Nanobody design against a DUF2442 domain-containing protein

The starting design is a 125-residue nanobody that rests all three CDR loops on its target, a DUF2442 domain-containing protein from Pseudomonadota. Every structure and binding effect described here is computed, not measured.

Target sequence: MEKILNIKPLEDYLIAVETSSVTGVFDVKPYLNFNVFKALKNKGYFNSVVATKYGIEWQNGQDFSSDTIIFDIKNQ

Starting nanobody sequence: QVQLQESGGGLVQAGGSLRLSCAASGRTFSSDSMGWFRQAPGKEREFVATIRWYDGSTYYTDSVKGRFTISRDNAKNTVYLQMNSLKPDDTAVYYCAAGPGAARGLTDPDDYQYWGQGTQVTVSS

Predicted starting complex, target first:
């Protein structure tokens, strides 16, 4: 179970992420066509992302688990 | 790739119970939302239940509340649907699905990325 240690929202719907095992860039663009994630296209809202213990989330309930983030980073 | 395989369907009399299982394979991590949908002949696929990885929160369509329970074993990459007090109207093909996280439940089938092949549940009167 991987903890999120630090995040920083970047340009082009990227998020810099540090976990206990991985440091890398998580690309949110593949998810923006899902209805639940369409709100993230607003860059002010996208930039409001916060880290939780085992994931990241936005105010209106969108989230990604650390497992999803790590998998995506490792398969870049 | 994620592959989902449902099991546990069958024929049961009204008032009976079934437990469906959905095993995920092809990846070693849990999906952020896993859910069950169902489709009766001549109808659109409808949401049944979903469970969120982050906090284990669950969401149900109104017609199954109090009768169905979704649960998840993240170590086994498996989600379950315990179906009690079954009614003939529950007859459908039940599909397991996996998709991104949502705090208020991921109920839109268009938001689910991966789908199983389905398992038939038939409830006789």
């Amino acid at each position: 179970m991987e903890k999120i240690l630090n995040i920083k929202p970047l340009e082009d719907y990227l998020i810099a992420v540090e976990t206990s095992s991985v440091t890398g860039v998580f690309d949110v663009k593949p998810y923006l066509n899902f209805n639940v994630f369409k709100a993230l296209k607003n860059k002010g809202y996208f930039n409001s992302v916060v880290a939780t213990k085992y994931g990241i989330e936005w105010q209106n309930g969108q989230d990604f688990s650390s497992d999803t983030i790590i998998f995506d980073i490792k398969n870049q | 790739q994620v592959q989902l395989q449902e099991s546990g369907g069958g024929l049961v009399q009204a008032g009976g119970s079934l437990r469906l299982s959905c095993a995920a394979s092809g990846r070693t991590f849990s999906s952020d939302s896993m859910g069950w949908f169902r489709q009766a002949p001549g109808k659109e696929r409808e949401f049944v239940a979903t469970i969120r990885w982050y906090d284990g929160s669950t969401y149900y369509t109104d017609s199954v509340k109090g009768r169905f329970t979704i649960s998840r074993d993240n170590a086994k990459n498996t989600v379950y649907l315990q179906m009690n007090s079954l009614k003939p109207d529950d007859t459908a093909v039940y599909y397991c699905a996996a998709g991104p996280g949502a705090a208020r439940g991921l109920t839109d089938p268009d938001d689910y990325q991966y789908w199983g092949q389905g398992t038939q549940v038939t409830v006789s009167s």

Residues are numbered sequentially along each chain, not by an antibody scheme. In CDR1, Arg27 and Phe29 lie against the target helix bearing Asp67, Thr68 and Phe71, while Asp32 hydrogen-bonds to target Ser65 and Thr68. Arg52 of CDR2 forms a salt bridge with target Asp63. CDR3 reaches target Gly61 and covers the target stretch of Phe34, Asn35, Val36 and Phe37. Each trial alters the baseline, meaning the best design so far, and is compared with it.

Trial 1. Changing Ala102 to Asp and Asp111 to Glu is predicted to be damaging. The variant has no reliable pose, so any explanation rests on the old contacts. Ala102 sits near target Asp63, which could repel an added carboxylate. Asp111 hydrogen-bonds to the backbone of target Asn35 and Val36, an arrangement that a longer side chain may upset. Neither change is kept.

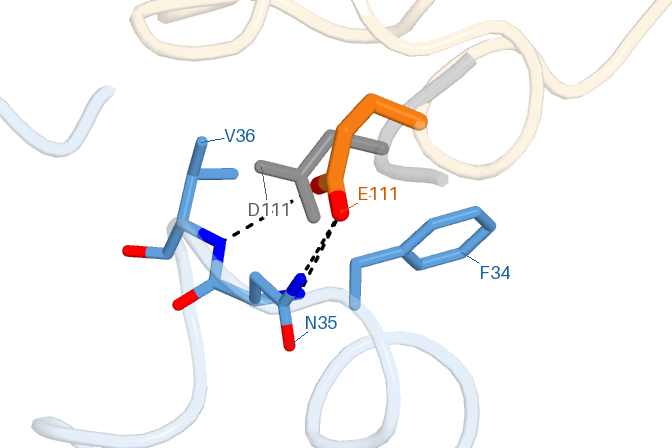
Asp111 to Glu beside target Phe34, Asn35 and Val36, with the old side chain gray, the new one orange and target residues blue, as in all close-ups. Here and below, any dashes link polar atoms that lie close in one sampled model; the description keeps to bonds found in a majority of the models.

Trial 2. With Ser31 to Asn and Tyr54 to Ile, the modelled interface improves. The binder's Tyr54 only grazes target Thr52, whereas Ile54 packs against the target's own Tyr54, perhaps because a compact, branched side chain fits better beside that ring. Position 31 has no lasting contact in either form. Elsewhere, the binder's Ala102 backbone gains a hydrogen bond to target Asp63, and Phe29 stops packing against target Asp67. The credit cannot be divided, and both changes enter the baseline.

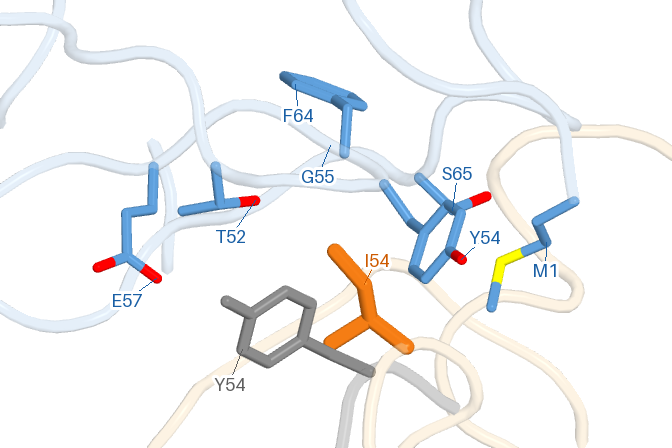
Binder Tyr54 to Ile near target Thr52, Tyr54, Gly55 and Glu57.

Trial 3. The predicted effect of Gly101 to Asn with Gln113 to Met is strongly negative. Asn101, like the glycine, only brushes target Asp63. Met113 keeps the contact with target Phe34 and adds target Tyr31, while binder Asn31 gains bonds to target Ser65 and Asp67. These contacts do not explain the decline, and the baseline stands.

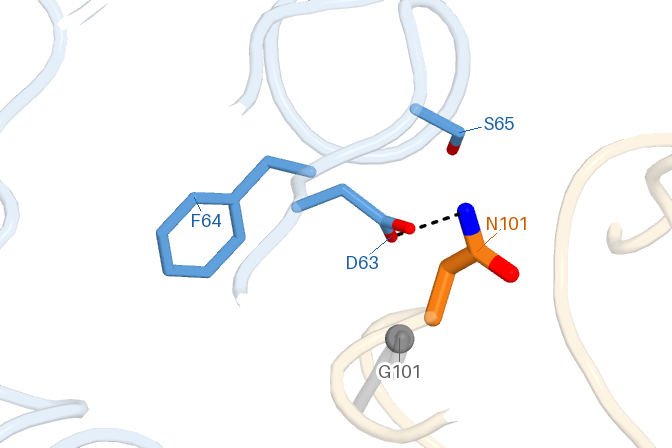
Gly101 to Asn near target Asp63, Phe64 and Ser65.

Trial 4. Gly101 to Asp together with Asp108 to His is predicted to be very harmful. No dependable pose emerges. Asp101 would bring negative charge close to target Asp63, and His108 replaces a side chain that hydrogen-bonds to target Asn35. Either could be responsible, and both are dropped.

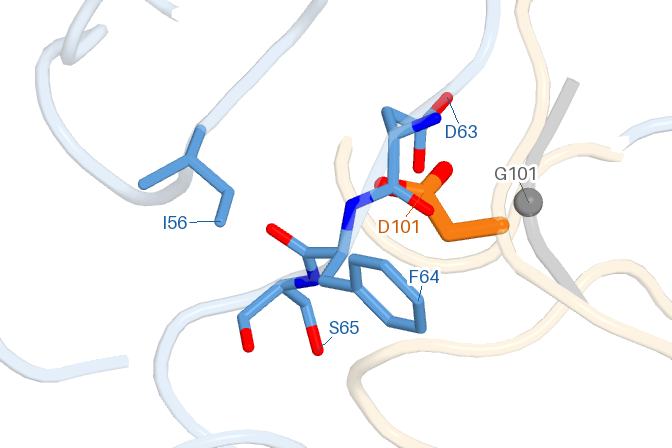
Gly101 to Asp with target Ile56, Asp63, Phe64 and Ser65.

Trial 5. Returning Ile54 to Tyr while changing Ala103 to Val is predicted to be tolerated, with essentially no net effect. Position 54 loses its packing on target Tyr54. Val103 gives up the alanine's packing and backbone hydrogen bond with target Gly61, and its backbone bonds to target Asp63 instead. Binder Asn31 gains bonds to target Ser66 and Asp67, although Asp32 comes close to the like charge of that aspartate. Gains and losses may cancel, and the baseline keeps Ile54 and Ala103.

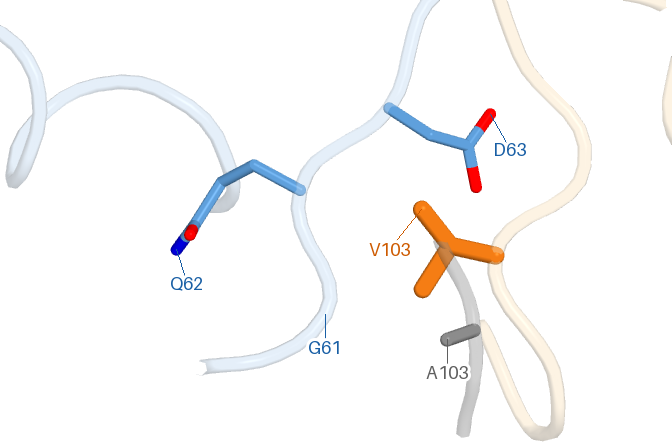
Ala103 to Val beside target Gly61, Gln62 and Asp63.

Trial 6. Gly101 to Tyr, made alone, is predicted to be advantageous. Where glycine scarcely reaches target Asp63, the tyrosine packs against target Val36, Phe37 and Asp63. The ring probably covers hydrophobic surface that a residue without a side chain leaves unused. Binder Asn31 also gains contacts with target Met1, Ser66 and Asp67. Tyr101 joins the baseline.

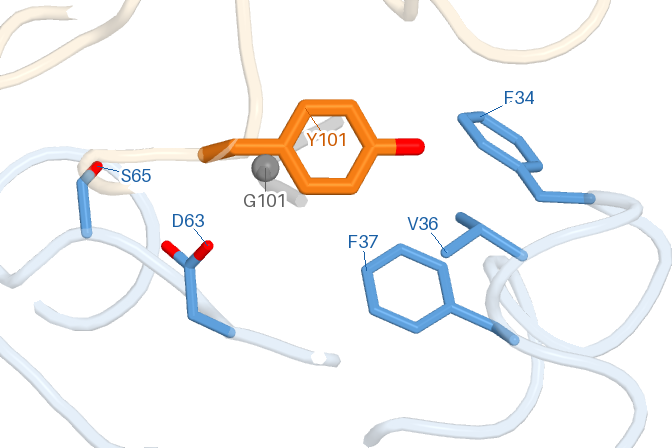
Gly101 to Tyr among target Phe34, Val36, Phe37 and Asp63.

Trial 7. When Thr28 becomes Glu and Arg104 becomes Asn, the modelled interface deteriorates sharply. The variant's placement is uncertain. In the baseline, Thr28 hydrogen-bonds to target Asp67, so glutamate would swap a partner for a like charge. Arg104 lies against target Val36 and Gly61 and bonds to the Gly61 backbone, which the much shorter asparagine may be unable to do. Both changes are discarded.

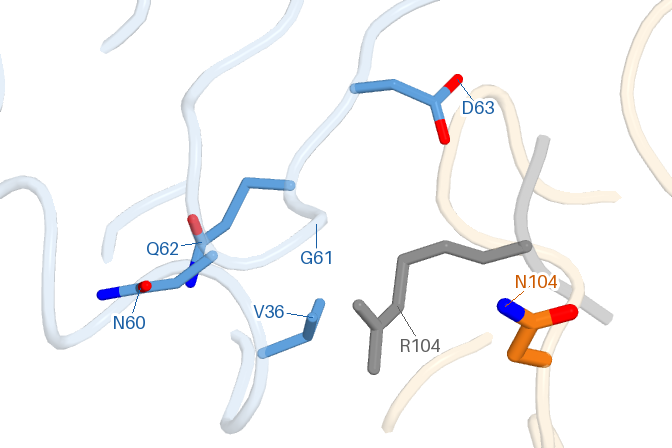
Arg104 to Asn near target Val36, Asn60, Gly61 and Asp63.

Trial 8. Gly26 to Ile with Phe29 to Trp is predicted to be severely damaging, and leaves no trustworthy pose. The old contacts say little about why, since Gly26 merely skims target Phe71 and Phe29 skims target Asp67. Losing a flexible glycine or enlarging the ring might distort CDR1 itself. The baseline is unchanged.

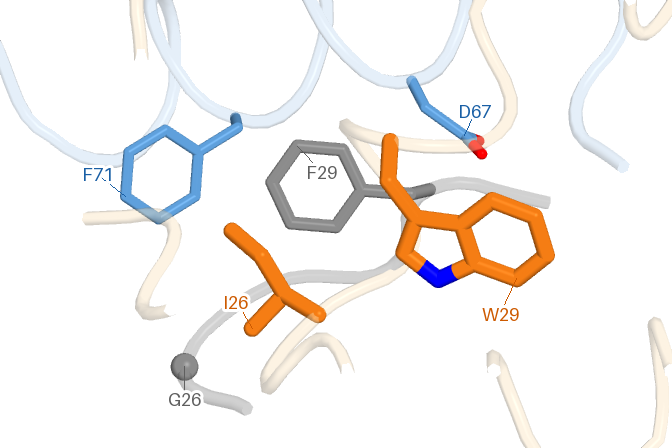
Gly26 to Ile and Phe29 to Trp beside target Asp67 and Phe71.

Trial 9. For Ser30 to Asp and Asp32 to Trp, the predicted effect is heavily negative. The variant cannot be placed with confidence. Ser30 bonds to target Asp67 through both side chain and backbone, and an aspartate there would face a like charge. Tryptophan is probably too bulky to reproduce the bonds from Asp32 to the target's Ser65 and Thr68. Neither change carries forward.

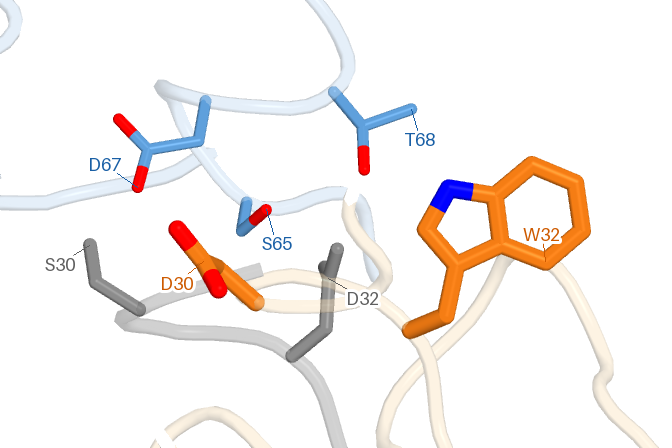
Ser30 to Asp and Asp32 to Trp by target Ser65, Asp67 and Thr68.

Trial 10. Thr28 to Ser plus Tyr101 to Glu is predicted to be highly harmful. The pose is again unreliable. Serine retains a hydroxyl that could in principle bond to target Asp67. Glu101 is the likelier culprit, since it removes the ring from target Val36 and Phe37 and puts an acid beside target Asp63, but the pairing leaves this unproven. The baseline stays.

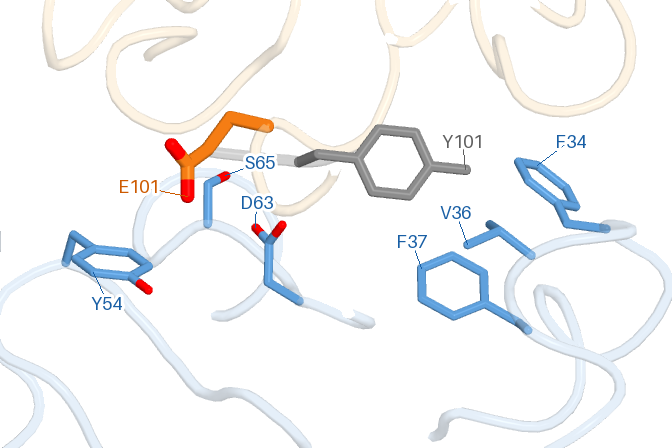
Tyr101 to Glu among target Val36, Phe37, Tyr54 and Asp63.

Trial 11. Changing Arg27 to Leu and Pro100 to Tyr makes the modelled interface deteriorate greatly, with no credible pose. Arg27 lies along target Asp67, Thr68 and Phe71 and hydrogen-bonds to Thr68, which leucine's side chain cannot do. Pro100 nestles among target Tyr31, Phe37, Phe64 and Thr68, with its backbone bonded to target Ser65 and Thr68. A large ring there may displace that backbone. Both changes are set aside.

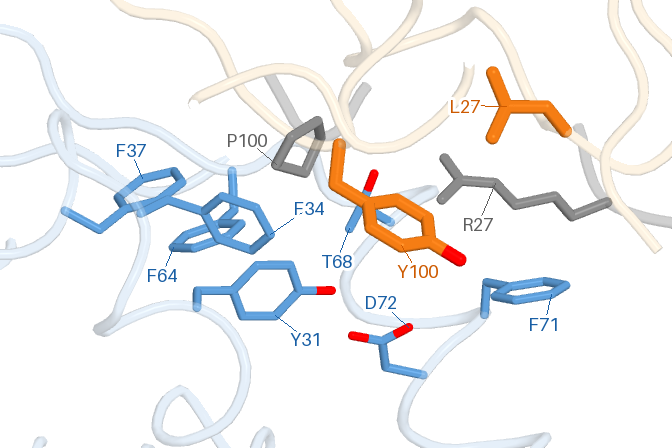
Arg27 to Leu and Pro100 to Tyr near target Tyr31, Phe37, Phe64, Thr68 and Phe71.

Trial 12. On its own, Asp111 to Glu is predicted to be strongly damaging. Glutamate still packs on target Val36 and bonds to its backbone, but loses the bond to the backbone of target Asn35. Binder Arg27, Asn31 and Ala103 also lose contacts. The charge is unchanged, so length is the likely problem: aspartate seems to hold its carboxylate at the distance needed to reach both backbone groups. Asp111 is retained.

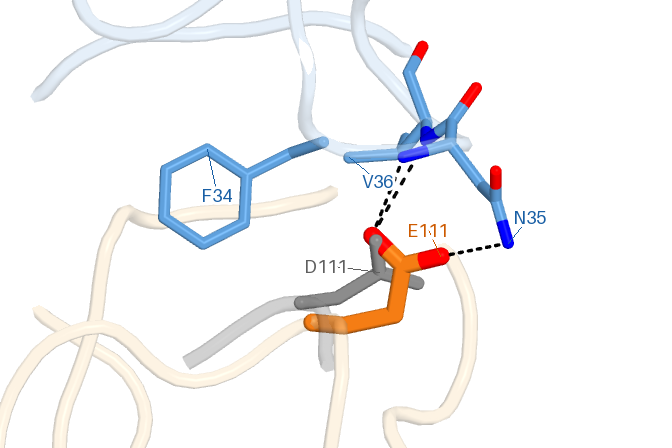
Asp111 to Glu against target Phe34, Asn35 and Val36.

Trial 13. The predicted effect of Pro100 to Phe and Tyr112 to Asn is markedly negative. Phe100 packs against target Tyr31, Phe34, Phe37 and Phe64, but the backbone bonds to target Ser65 and Thr68 disappear. Binder Arg27, Ala103 and Arg104 lose packing too, while position 112 only brushes target Phe34 before and after. As in trial 11, a ring at 100 may unseat the loop, though neither trial isolates it. The baseline holds.

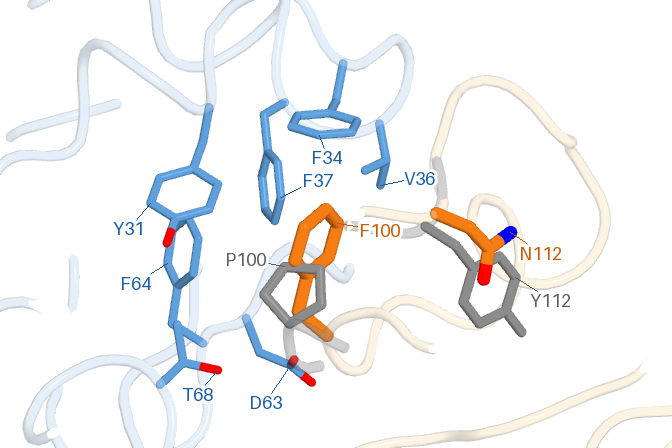
Pro100 to Phe and Tyr112 to Asn near target Tyr31, Phe34, Phe37 and Phe64.

Trial 14. Ala102 to Val combined with Leu106 to Ser is predicted to be very harmful. Ala102 packs on target Tyr54 and Ser65 and bonds through its backbone to target Asp63, whereas valine only packs on that aspartate. Ser106 loses the leucine's hydrophobic contact with target Val36, and binder Pro100, Ala103 and Arg104 also give up contacts. Crowding at 102, lost cover at 106, or both may loosen CDR3. Neither change is adopted.

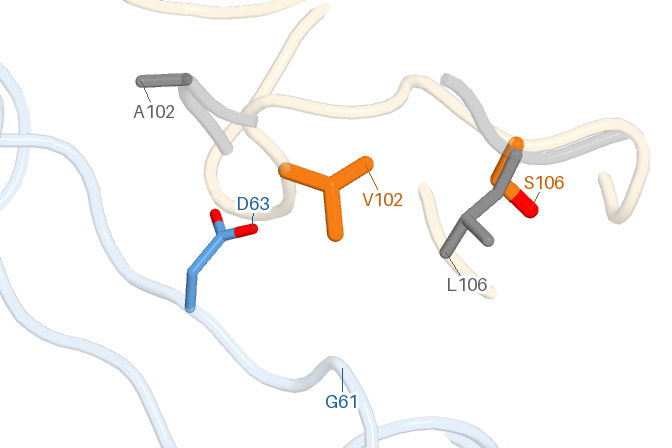
Ala102 to Val and Leu106 to Ser with target Gly61 and Asp63.

Trial 15. With Pro100 to Asn and Tyr101 to Phe, the modelled interface improves. The pose shifts, and Asn100 keeps only a backbone bond to target Thr68. Phe101 leaves target Asp63 and packs against target Tyr31, Phe34, Val36, Phe37 and Phe64, taking over much of the surface that proline covered. Giving up both the proline and the hydroxyl may let the ring settle into this hydrophobic patch. Binder Asp32 gains contacts with target Ser65 despite nearing target Asp63, while Val2 and Arg27 lose contacts with the target helix. The two changes enter the baseline together.

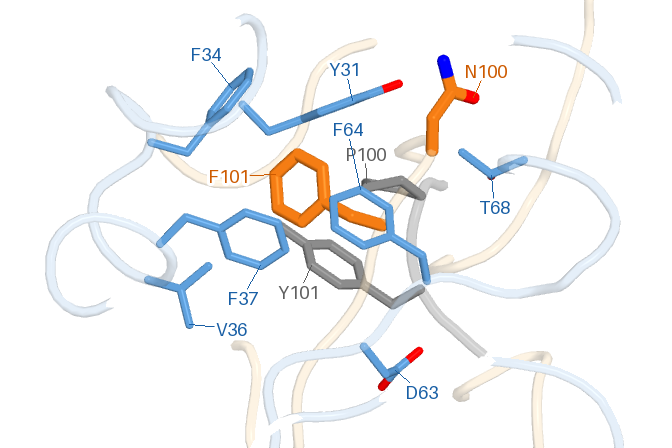
Pro100 to Asn and Tyr101 to Phe among target Tyr31, Phe34, Val36, Phe37 and Phe64.

Trial 16. Ser30 to Arg with Asp32 to Asn is predicted to be severely damaging. Arg30 trades packing on target Thr68 for a salt bridge with target Asp67. Asn32 removes the like charge near target Asp63 and still bonds to target Ser65 and Thr68, but loses the packing and backbone bond at Ser65. Binder Arg52 gains a salt bridge with target Glu57, while Trp53 loses its bond to target Asp67. The close fit seems to matter more here than better charge pairing, and both changes are rejected.

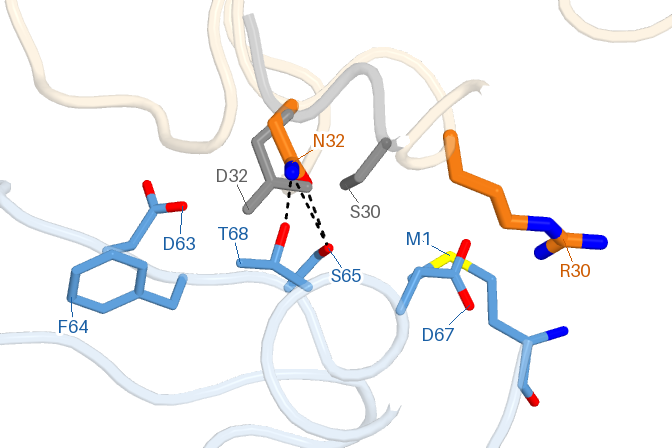
Ser30 to Arg and Asp32 to Asn near target Asp63, Ser65, Asp67 and Thr68.

The best design overall comes from trial 15 and differs from the start by Ser31 to Asn, Tyr54 to Ile, Pro100 to Asn and Gly101 to Phe. Its interface is confidently modelled and predicted to be far better than the starting one.

Final nanobody sequence: QVQLQESGGGLVQAGGSLRLSCAASGRTFSNDSMGWFRQAPGKEREFVATIRWIDGSTYYTDSVKGRFTISRDNAKNTVYLQMNSLKPDDTAVYYCAAGNFAARGLTDPDDYQYWGQGTQVTVSS

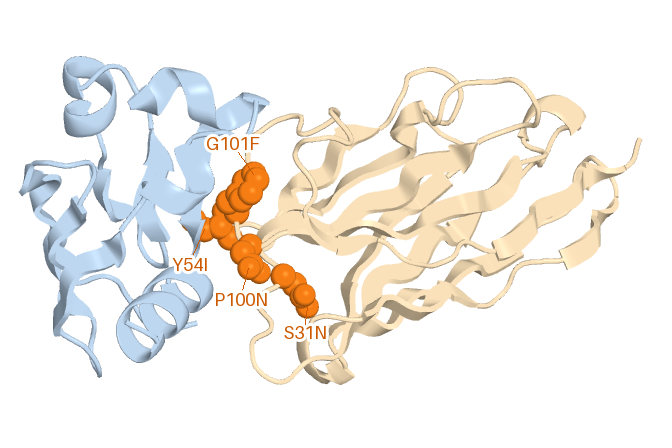
The whole final complex, with the target pale blue, the binder pale orange and side chains that differ from the start as orange spheres.

For this target, the predictions favor an aromatic ring at binder position 101, ultimately Phe alongside Asn100, set into the patch formed by target Tyr31, Phe34, Val36, Phe37 and Phe64. They also favor the short carboxylate of Asp111 against the backbone of target Asn35 and Val36. These two positions have the clearest evidence, because each is tested alone.

The supporting contacts are less separately established. In CDR3, the favored design keeps a small Ala102 at target Asp63, a long Arg104 at target Gly61, a hydrophobic Leu106 on target Val36 and Asp108 bonded to target Asn35. In the other loops, it has a small Ser30 by target Thr68, Asp32 bonded to target Ser65 and Thr68, Arg52 paired with target Asp63, Trp53 bonded to target Asp67, and Ile54 against target Tyr54.

The predictions disfavor lengthening Asp111. On the evidence of paired changes, they also argue against new acids facing target Asp63 or Asp67, small polar or acidic residues at 101, aromatic rings at 100, and added bulk at 102 or in CDR1.